A binder for this site on the MarR family transcriptional regulator from Roseburia had to cover aromatic and methionine side chains on several helices while accommodating the charged residues and polar loops beside them. All structures and binding effects described here were inferred by computation, not measured.

Target sequence: MERIKRSETIGYKIRLLHNQLHKNMEAKREENEDNLTGMQRWTLGFLKDHADREVYQRDIEEAFSVSRATASNMLAVMERKGLIERAQVSHDARLKRLVLTDKAAALLDGAERDIREMEARLTAGLSEEDVEHLKRCLDQMLQNLDVTIAEDTRCCCKPKQ

Starting minibinder, 77 residues: QKLSDLFSPSEIRKAVKFIKKSIKKNKKIKNPKALEFKVINELADKHGTLFVFLSPHQAFKAFKALVKIALKELGLQ

Backbone model:
């Protein structure tokens, strides 16, 4: 029985891809220097994903399981940094929805662009059909190893209000 | 998504070790939720690239799970 050449295995190739992807994204993070905390970045991402709807502080509290005081303090810092604004809702003067500023949108677009550029580099030379087939193969391999991909709630969008 | 699906055992150990140091550094914070919030932010700042392909929701859940492990190991849960 012929020995398996480990460098030719799918597993070895996956390891190399994983390591290189991680290194490239680490370098991109070091270049950006945006001074955002992790919670601030995740909050901006939440606001972007729900930009077509009215988002209030309570929605942040629920999405991240943080107290009203913690959410209020974080949002105040983000407002002072020019990342968000509070806008009145025409039907209730007491309500103020959270809105991304142009500054914050630009920061988020940069991060999204970095991911898209990496995906484009990774799939360069492959047709759309090749990429879709590859994705199906990867899904089957994950299933063979008993890994289930959790649904990304960002794609489903929350109901308005 | 299980934490063990996203991270190797060594990555989990490294993150938990960092979290334990962060908890110790921030012992003055008495409110448990405020401490957790501070620690999550410090972890995200130092090791955020581990989560770059995760959605904000998935990343947040992963950080909370790592903090829970660290608290249990310190006997603070």
């Amino acid at each position: 029985m012929e020995r398996i050449k480990r460098s030719e295995t799918i597993g070895y190739k996956i390891r190399l891809l994983h390591n290189q992807l991680h290194k490239n994204m680490e370098a991109k993070r070091e270049e950006n220097e945006d001074n955002l905390t992790g919670m601030q970045r995740w909050t901006l991402g939440f606001l972007k994903d729900h930009a077509d709807r009215e988002v209030y502080q309570r929605d942040i509290e629920e999405a991240f399981s943080v107290s009203r005081a913690t959410a209020s303090n974080m949002l105040a810092v983000m407002e002072r940094k020019g990342l968000i604004e509070r806008a009145q809702v025409s039907h209730d003067a007491r309500l103020k929805r959270l809105v991304l500023t142009d500054k914050a949108a630009a920061l988020l677009d940069g991060a999204e662009r970095d991911i898209r550029e990496m995906e484009a580099r990774l799939t360069a030379g492959l047709s759309e059909e090749d990429v879709e087939h590859l994705k199906r193969c990867l899904d089957q391999m994950l299933q063979n190893l008993d890994v289930t991909i959790a649904e990304d709630t960002r794609c489903c969008c929350k109901p308005k209000q | 998504q299980k934490l063990s699906d996203l991270f190797s055992p060594s990555e989990i150990r490294k993150a938990v070790k960092f979290i334990k140091k962060s908890i110790k550094k921030n012992k003055k914070i008495k409110n448990p939720k405020a401490l957790e919030f501070k620690v999550i932010n410090e972890l995200a700042d130092k090791h955020g690239t581990l989560f770059v392909f995760l959605s904000p929701h998935q990343a947040f859940k992963a950080f909370k799970a790592l903090v829970k492990i660290a608290l249990k190991e310190l006997g603070l849960q």

Each mutant carried one change in the binder and was compared with the parent sequence, meaning the best design up to that point.

D45N, in the binder's second helix, left predicted binding unchanged. Asp45 had only grazed target Thr37 and Gly38, whereas Asn45 hydrogen-bonded to the Gly38 backbone and, through its own backbone, to target Arg29. The added bonds brought no net advantage, and Asp45 stayed.

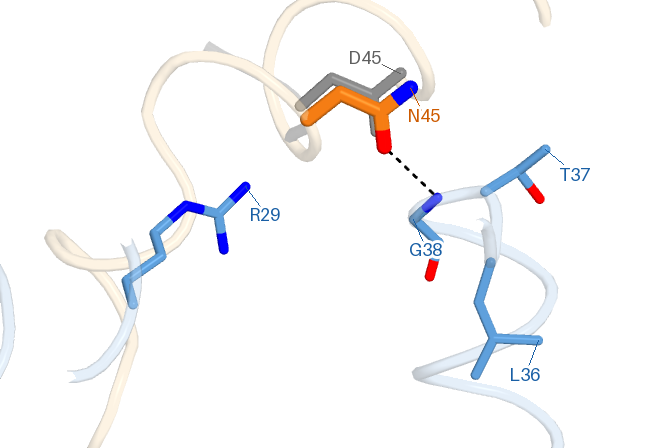
D45N, with the old side chain in gray, the new one in orange, and target Arg29, Leu36, Thr37 and Gly38 in blue. In every panel, a dashed line is a polar contact in that particular model; the text goes by what most predictions agree on, which may be fewer bonds.

N41L, in the same helix, was disfavored by the calculation. Asn41 had rested against target Met39 and hydrogen-bonded to its backbone. A leucine side chain cannot make that bond, which may explain why the mutant could not be placed reliably on the target.

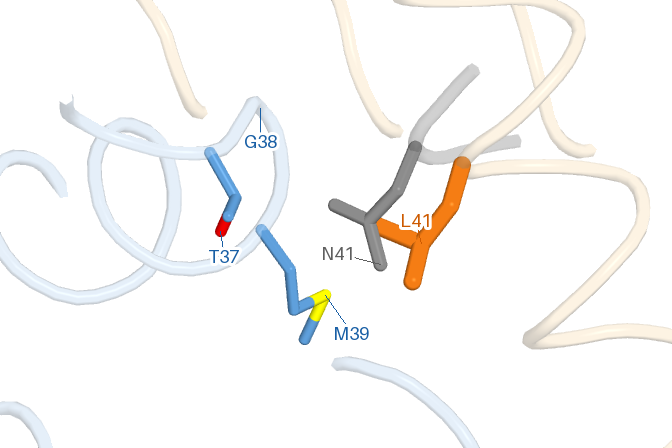
N41L beside target Thr37, Gly38 and Met39.

The A44I mutant ranked level with the parent sequence. Ala44, also in helix 2, had touched target Trp42; isoleucine lay against Gly38 instead and made a backbone hydrogen bond to target Arg29. The extra bulk appeared to be tolerated.

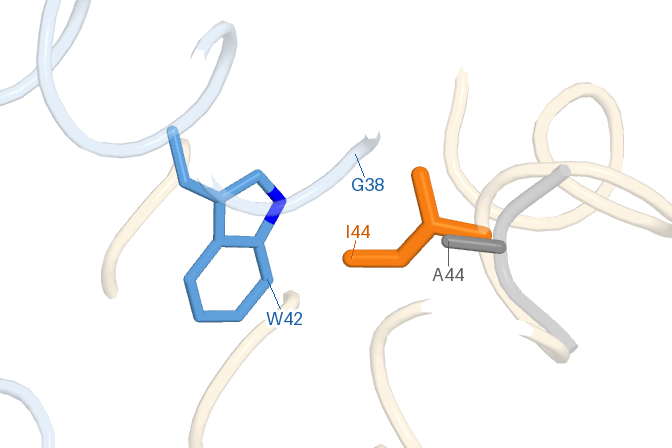
A44I with target Gly38 and Trp42.

T49S had no clear effect on predicted binding. Serine stayed in contact with target Glu26 but lost the hydrogen bond that threonine had made to it, suggesting that this bond contributed little.

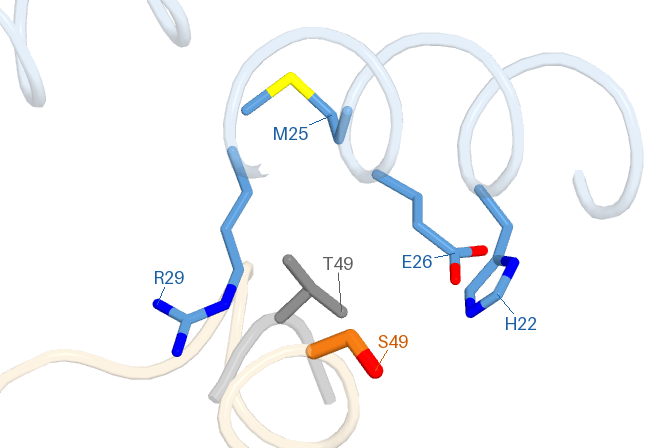
T49S near target His22, Met25, Glu26 and Arg29.

F60V, in helix 3, was predicted to improve binding and was carried forward. Valine kept the contacts with target Trp42 and Phe64, while binder Ile40 newly reached target Met39 and binder Pro56 reached target Gly45. Removing the rigid ring probably let the neighboring residues settle closer.

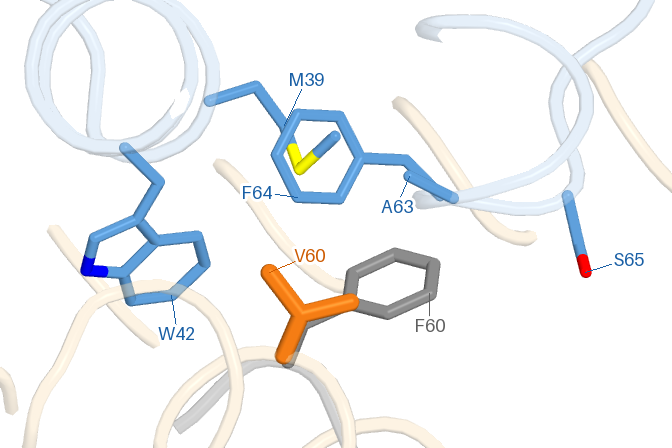
F60V among target Met39, Trp42 and Phe64.

With N41F, predicted binding was far weaker. In the new parent sequence, Asn41 hydrogen-bonded to target Thr37 and the backbone of Gly38 and Met39, whereas the mutant had no dependable bound arrangement. Like the leucine result, this pointed to a need for a compact polar group against this stretch of backbone.

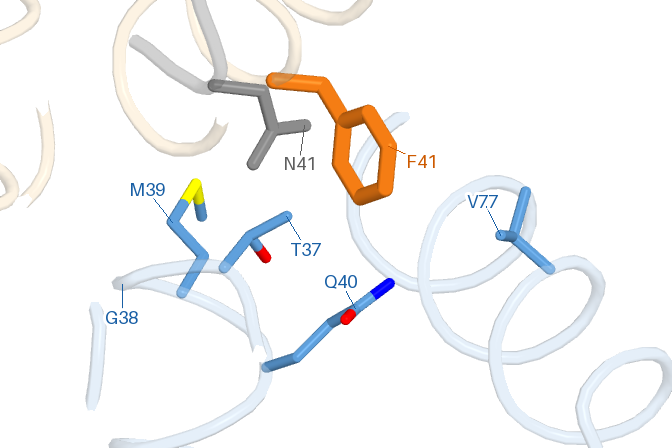
N41F with target Thr37, Gly38, Met39 and Gln40.

Q1I, at the binder's N-terminus, was neither favored nor disfavored. Glutamine had hydrogen-bonded to the backbone of target Thr148 and Ala150, and isoleucine made no lasting contact. These links between loops therefore seemed dispensable.

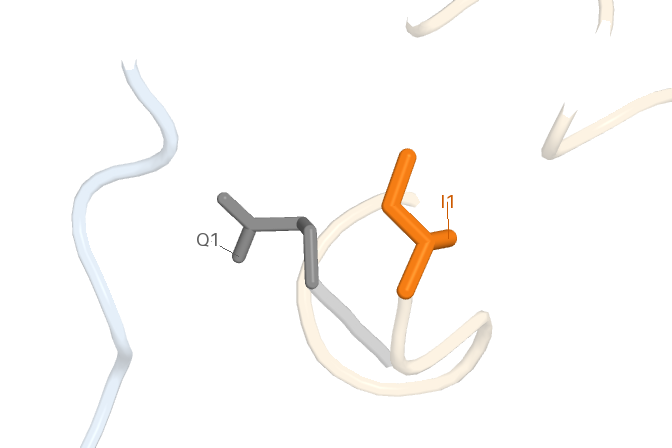
Q1I, with the old binder overlaid on the new pose and no target residue near enough to be drawn.

K33E, in helix 2, ranked far better and entered the parent sequence. Lysine had lain against target Ser65 and Val66. Glutamate instead met Ser67, hydrogen-bonding to its backbone and to the side chains of Ser67 and Thr70. Backbone NH groups and hydroxyls are good partners for a carboxylate, so this patch plausibly suited a negative charge better than a positive one.

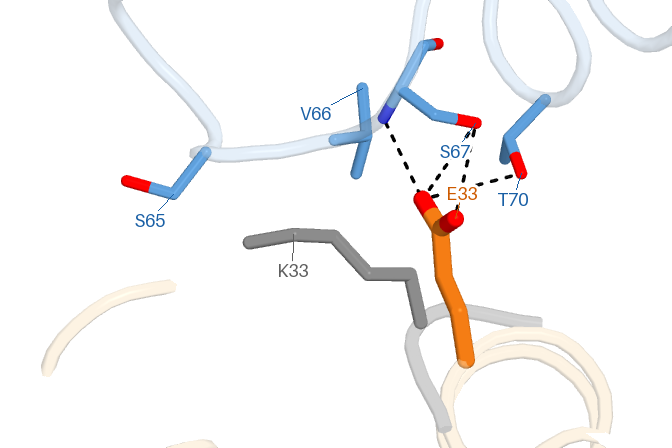
K33E beside target Ser65, Val66, Ser67 and Thr70.

The A59Y mutant was much less likely to bind, by the model. Both residues touched target Trp42 from helix 3, but with tyrosine, binder Phe51 lost contact with Trp42, binder Val60 lost target Met39, and binder Lys64 lost its bond to the target Ser65 backbone. New contacts elsewhere, including binder Phe53 with target Ile115, did not compensate. The large ring probably disturbed the close fit around the tryptophan.

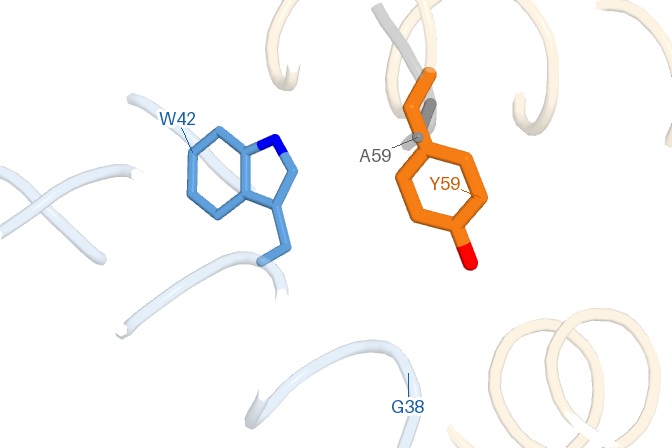
A59Y with target Gly38 and Trp42.

The calculation favored H57V, and this helix 3 change was kept. Histidine had hydrogen-bonded to the backbone of target Ala63, while valine sat against target Phe46. Contact with that ring may have been worth more than the bond it replaced.

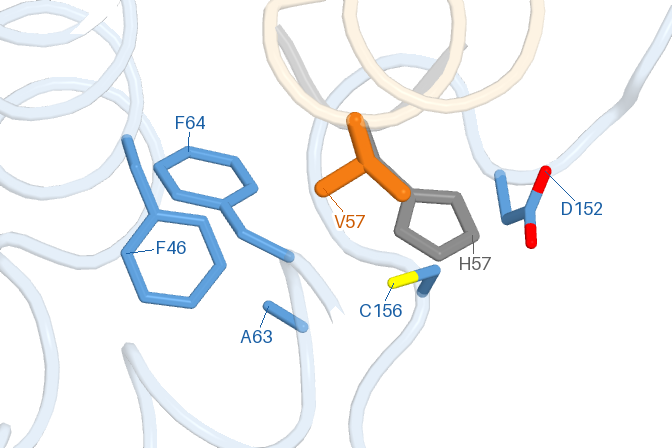
H57V near target Phe46, Ala63 and Phe64.

F63A gave stronger predicted binding and was also retained. Neither residue at this helix 3 position held a persistent contact with the target, and the only other difference was that binder Thr49 no longer packed against target Glu26. The contacts did not explain the gain.

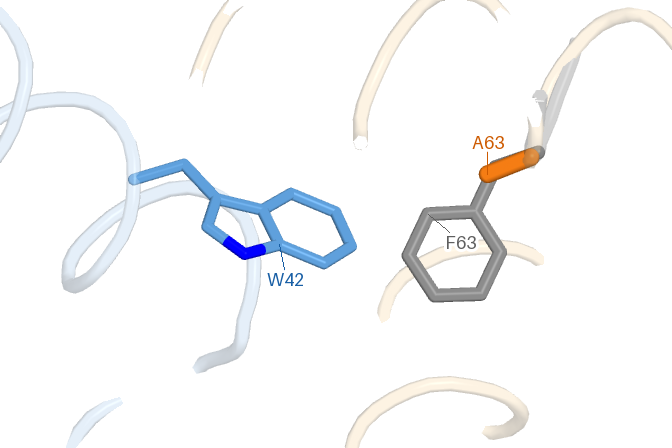
F63A shown with target Trp42.

V52F, in helix 2, ranked about the same as the parent sequence. Phenylalanine met target Met25 and Ile115, as valine had, and binder Thr49 regained its packing against target Glu26. This nonpolar patch apparently accepted a larger group without rewarding it.

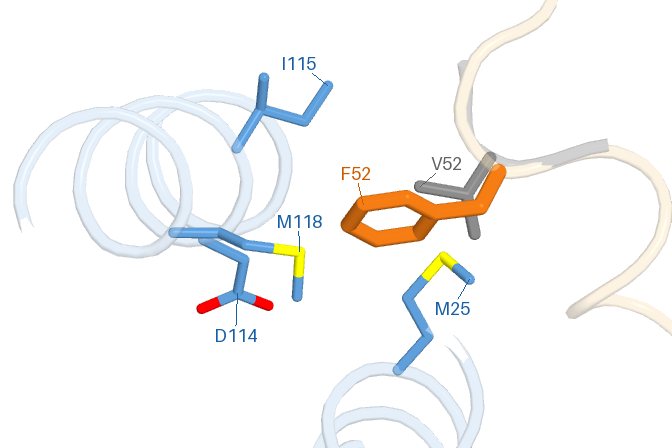
V52F among target Met25, Asp114, Ile115 and Met118.

A44G made little difference to predicted binding. Glycine kept the backbone hydrogen bond to target Arg29 but gave up contact with Trp42, and binder Asn41 exchanged its bond to target Gly38 for one to Thr37. Together with A44I, this suggested that side-chain size mattered little here.

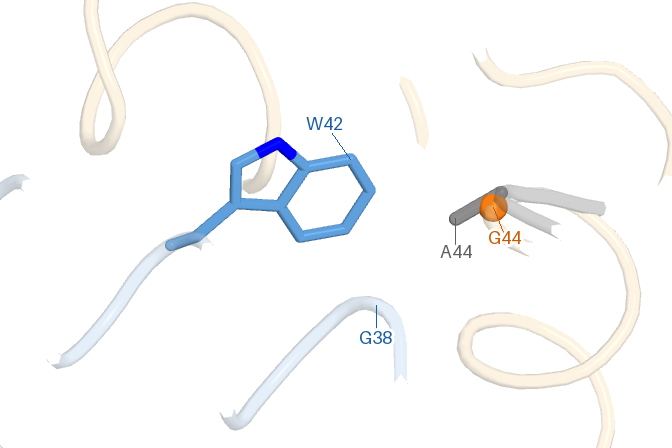
A44G beside target Gly38 and Trp42.

The calculation was indifferent to A63V. Valine reached target Trp42, which alanine had not, but binder Ile40 lost its contact with the same ring. One contact may simply have offset the other.

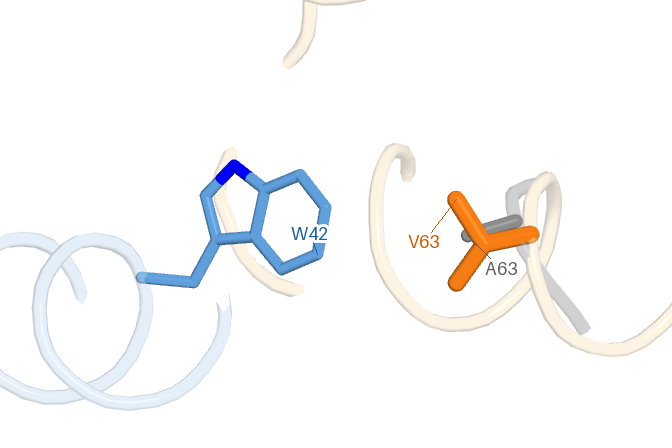
A63V with target Trp42.

The E33D mutant was about as likely to bind as the parent sequence, by the model. The shorter aspartate still touched target Ser67 but lost the hydrogen bonds to Ser67 and Thr70. The large gain from K33E thus probably owed more to the negative charge, or to removal of lysine, than to those particular bonds.

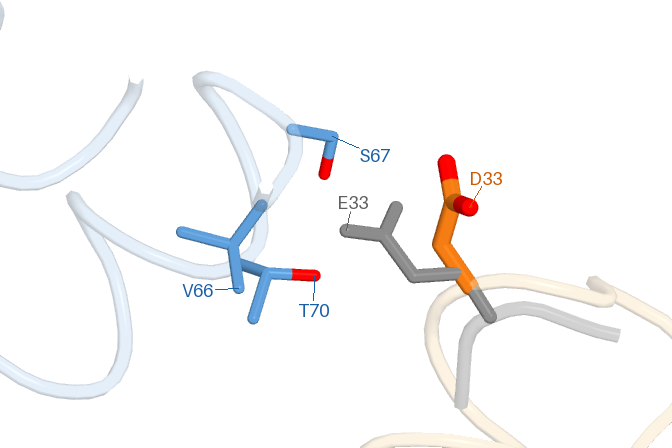
E33D near target Val66, Ser67 and Thr70.

K61R did not shift the ranking. This helix 3 change preserved the positive charge, and neither side chain engaged the target consistently.

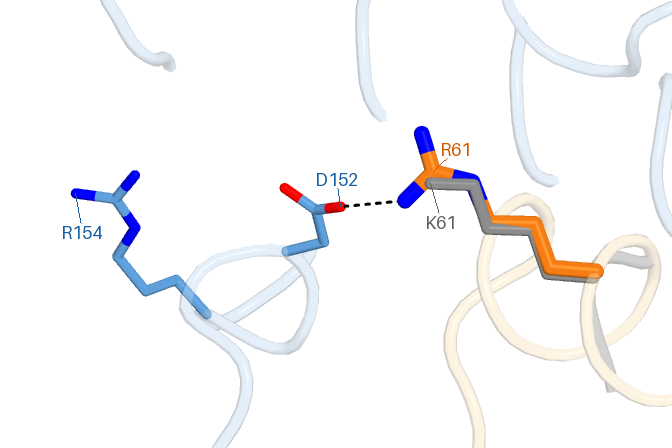
K61R with target Asp152 and Arg154.

V57E was predicted neither to improve nor to impair binding. Glutamate kept the contact with target Phe46, although it lay near the like charge of target Asp49. The earlier advantage of valine therefore seemed to reflect contact with Phe46, or the loss of histidine, more than a need for a nonpolar residue.

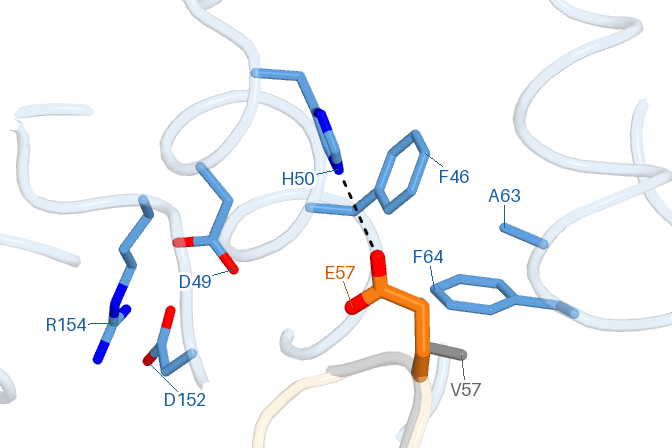
V57E among target Phe46, Asp49, His50 and Phe64.

Predicted binding held steady with Q1M. Methionine replaced glutamine's bonds to the target backbone with packing against Ile149 and Ala150, and binder Asn41 lost its bond to target Gly38. The terminus again appeared permissive.

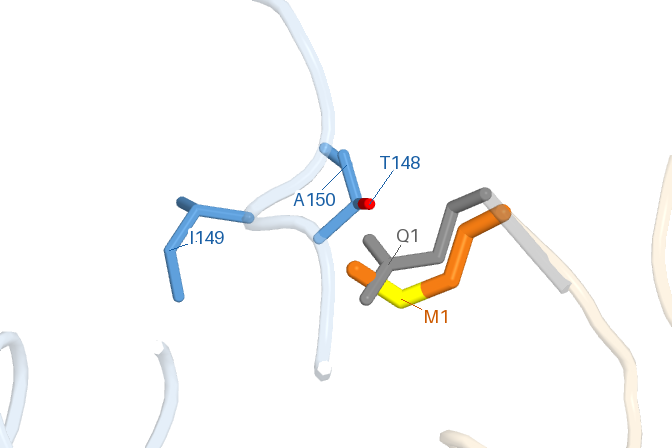
Q1M beside target Thr148, Ile149 and Ala150.

V60L ranked on a par with the parent sequence and was not adopted. Like valine, leucine contacted target Met39, Trp42 and Phe64, and binder Ala63 now touched Trp42 as well. Either branched aliphatic side chain seemed to fit this surface.

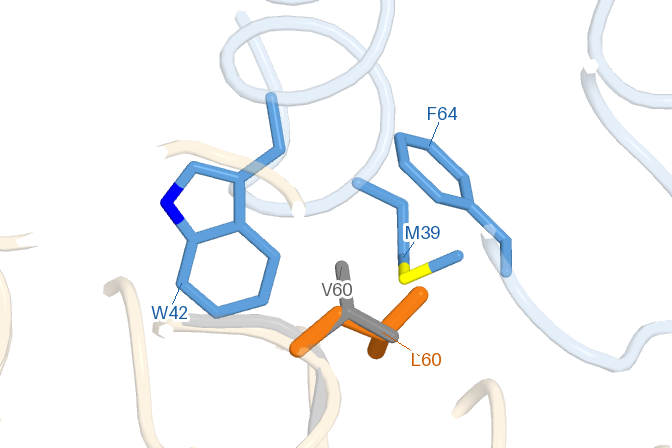
V60L among target Met39, Trp42 and Phe64.

The best design in the series combined K33E, H57V, F60V and F63A. It ranked far better than the starting design, and its interface was predicted with confidence.

Final sequence: QKLSDLFSPSEIRKAVKFIKKSIKKNKKIKNPEALEFKVINELADKHGTLFVFLSPVQAVKAAKALVKIALKELGLQ

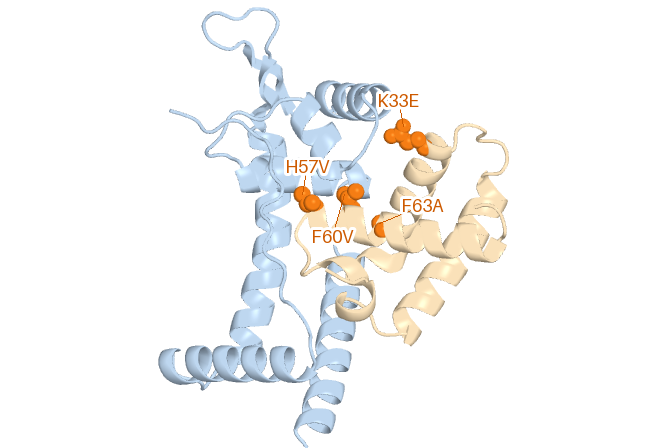
The whole final complex, with the target in pale blue, the binder in pale orange, and side chains that differ from the start as orange spheres.

Overall, the predictions favored a close-fitting nonpolar face flanked by polar contacts. Binder Phe37, Ile40, Phe51, Pro56, Ala59 and Val60 covered the target surface around Met39, Trp42 and Phe64, while binder Val52 met target Met25 and Ile115. Positions 37, 40, 51 and 56 were never varied, so their roles rested on modelled contacts alone. The preferred binder residues were asparagine at 41, facing the target backbone at Gly38 and Met39, and an acidic residue at 33, near target Ser67. In helix 3, the calculation preferred alanine at 59, valine or leucine at 60, alanine or valine at 63, and a residue at 57 that reached target Phe46, as valine and glutamate did.

Binder positions 1, 44, 45, 49, 52 and 61 tolerated the changes tried without predicted benefit. The choices to avoid, by the model, were large nonpolar groups at 41, lysine at 33, histidine at 57, and aromatic rings at 59, 60 or 63, even though the target surface nearby was itself aromatic.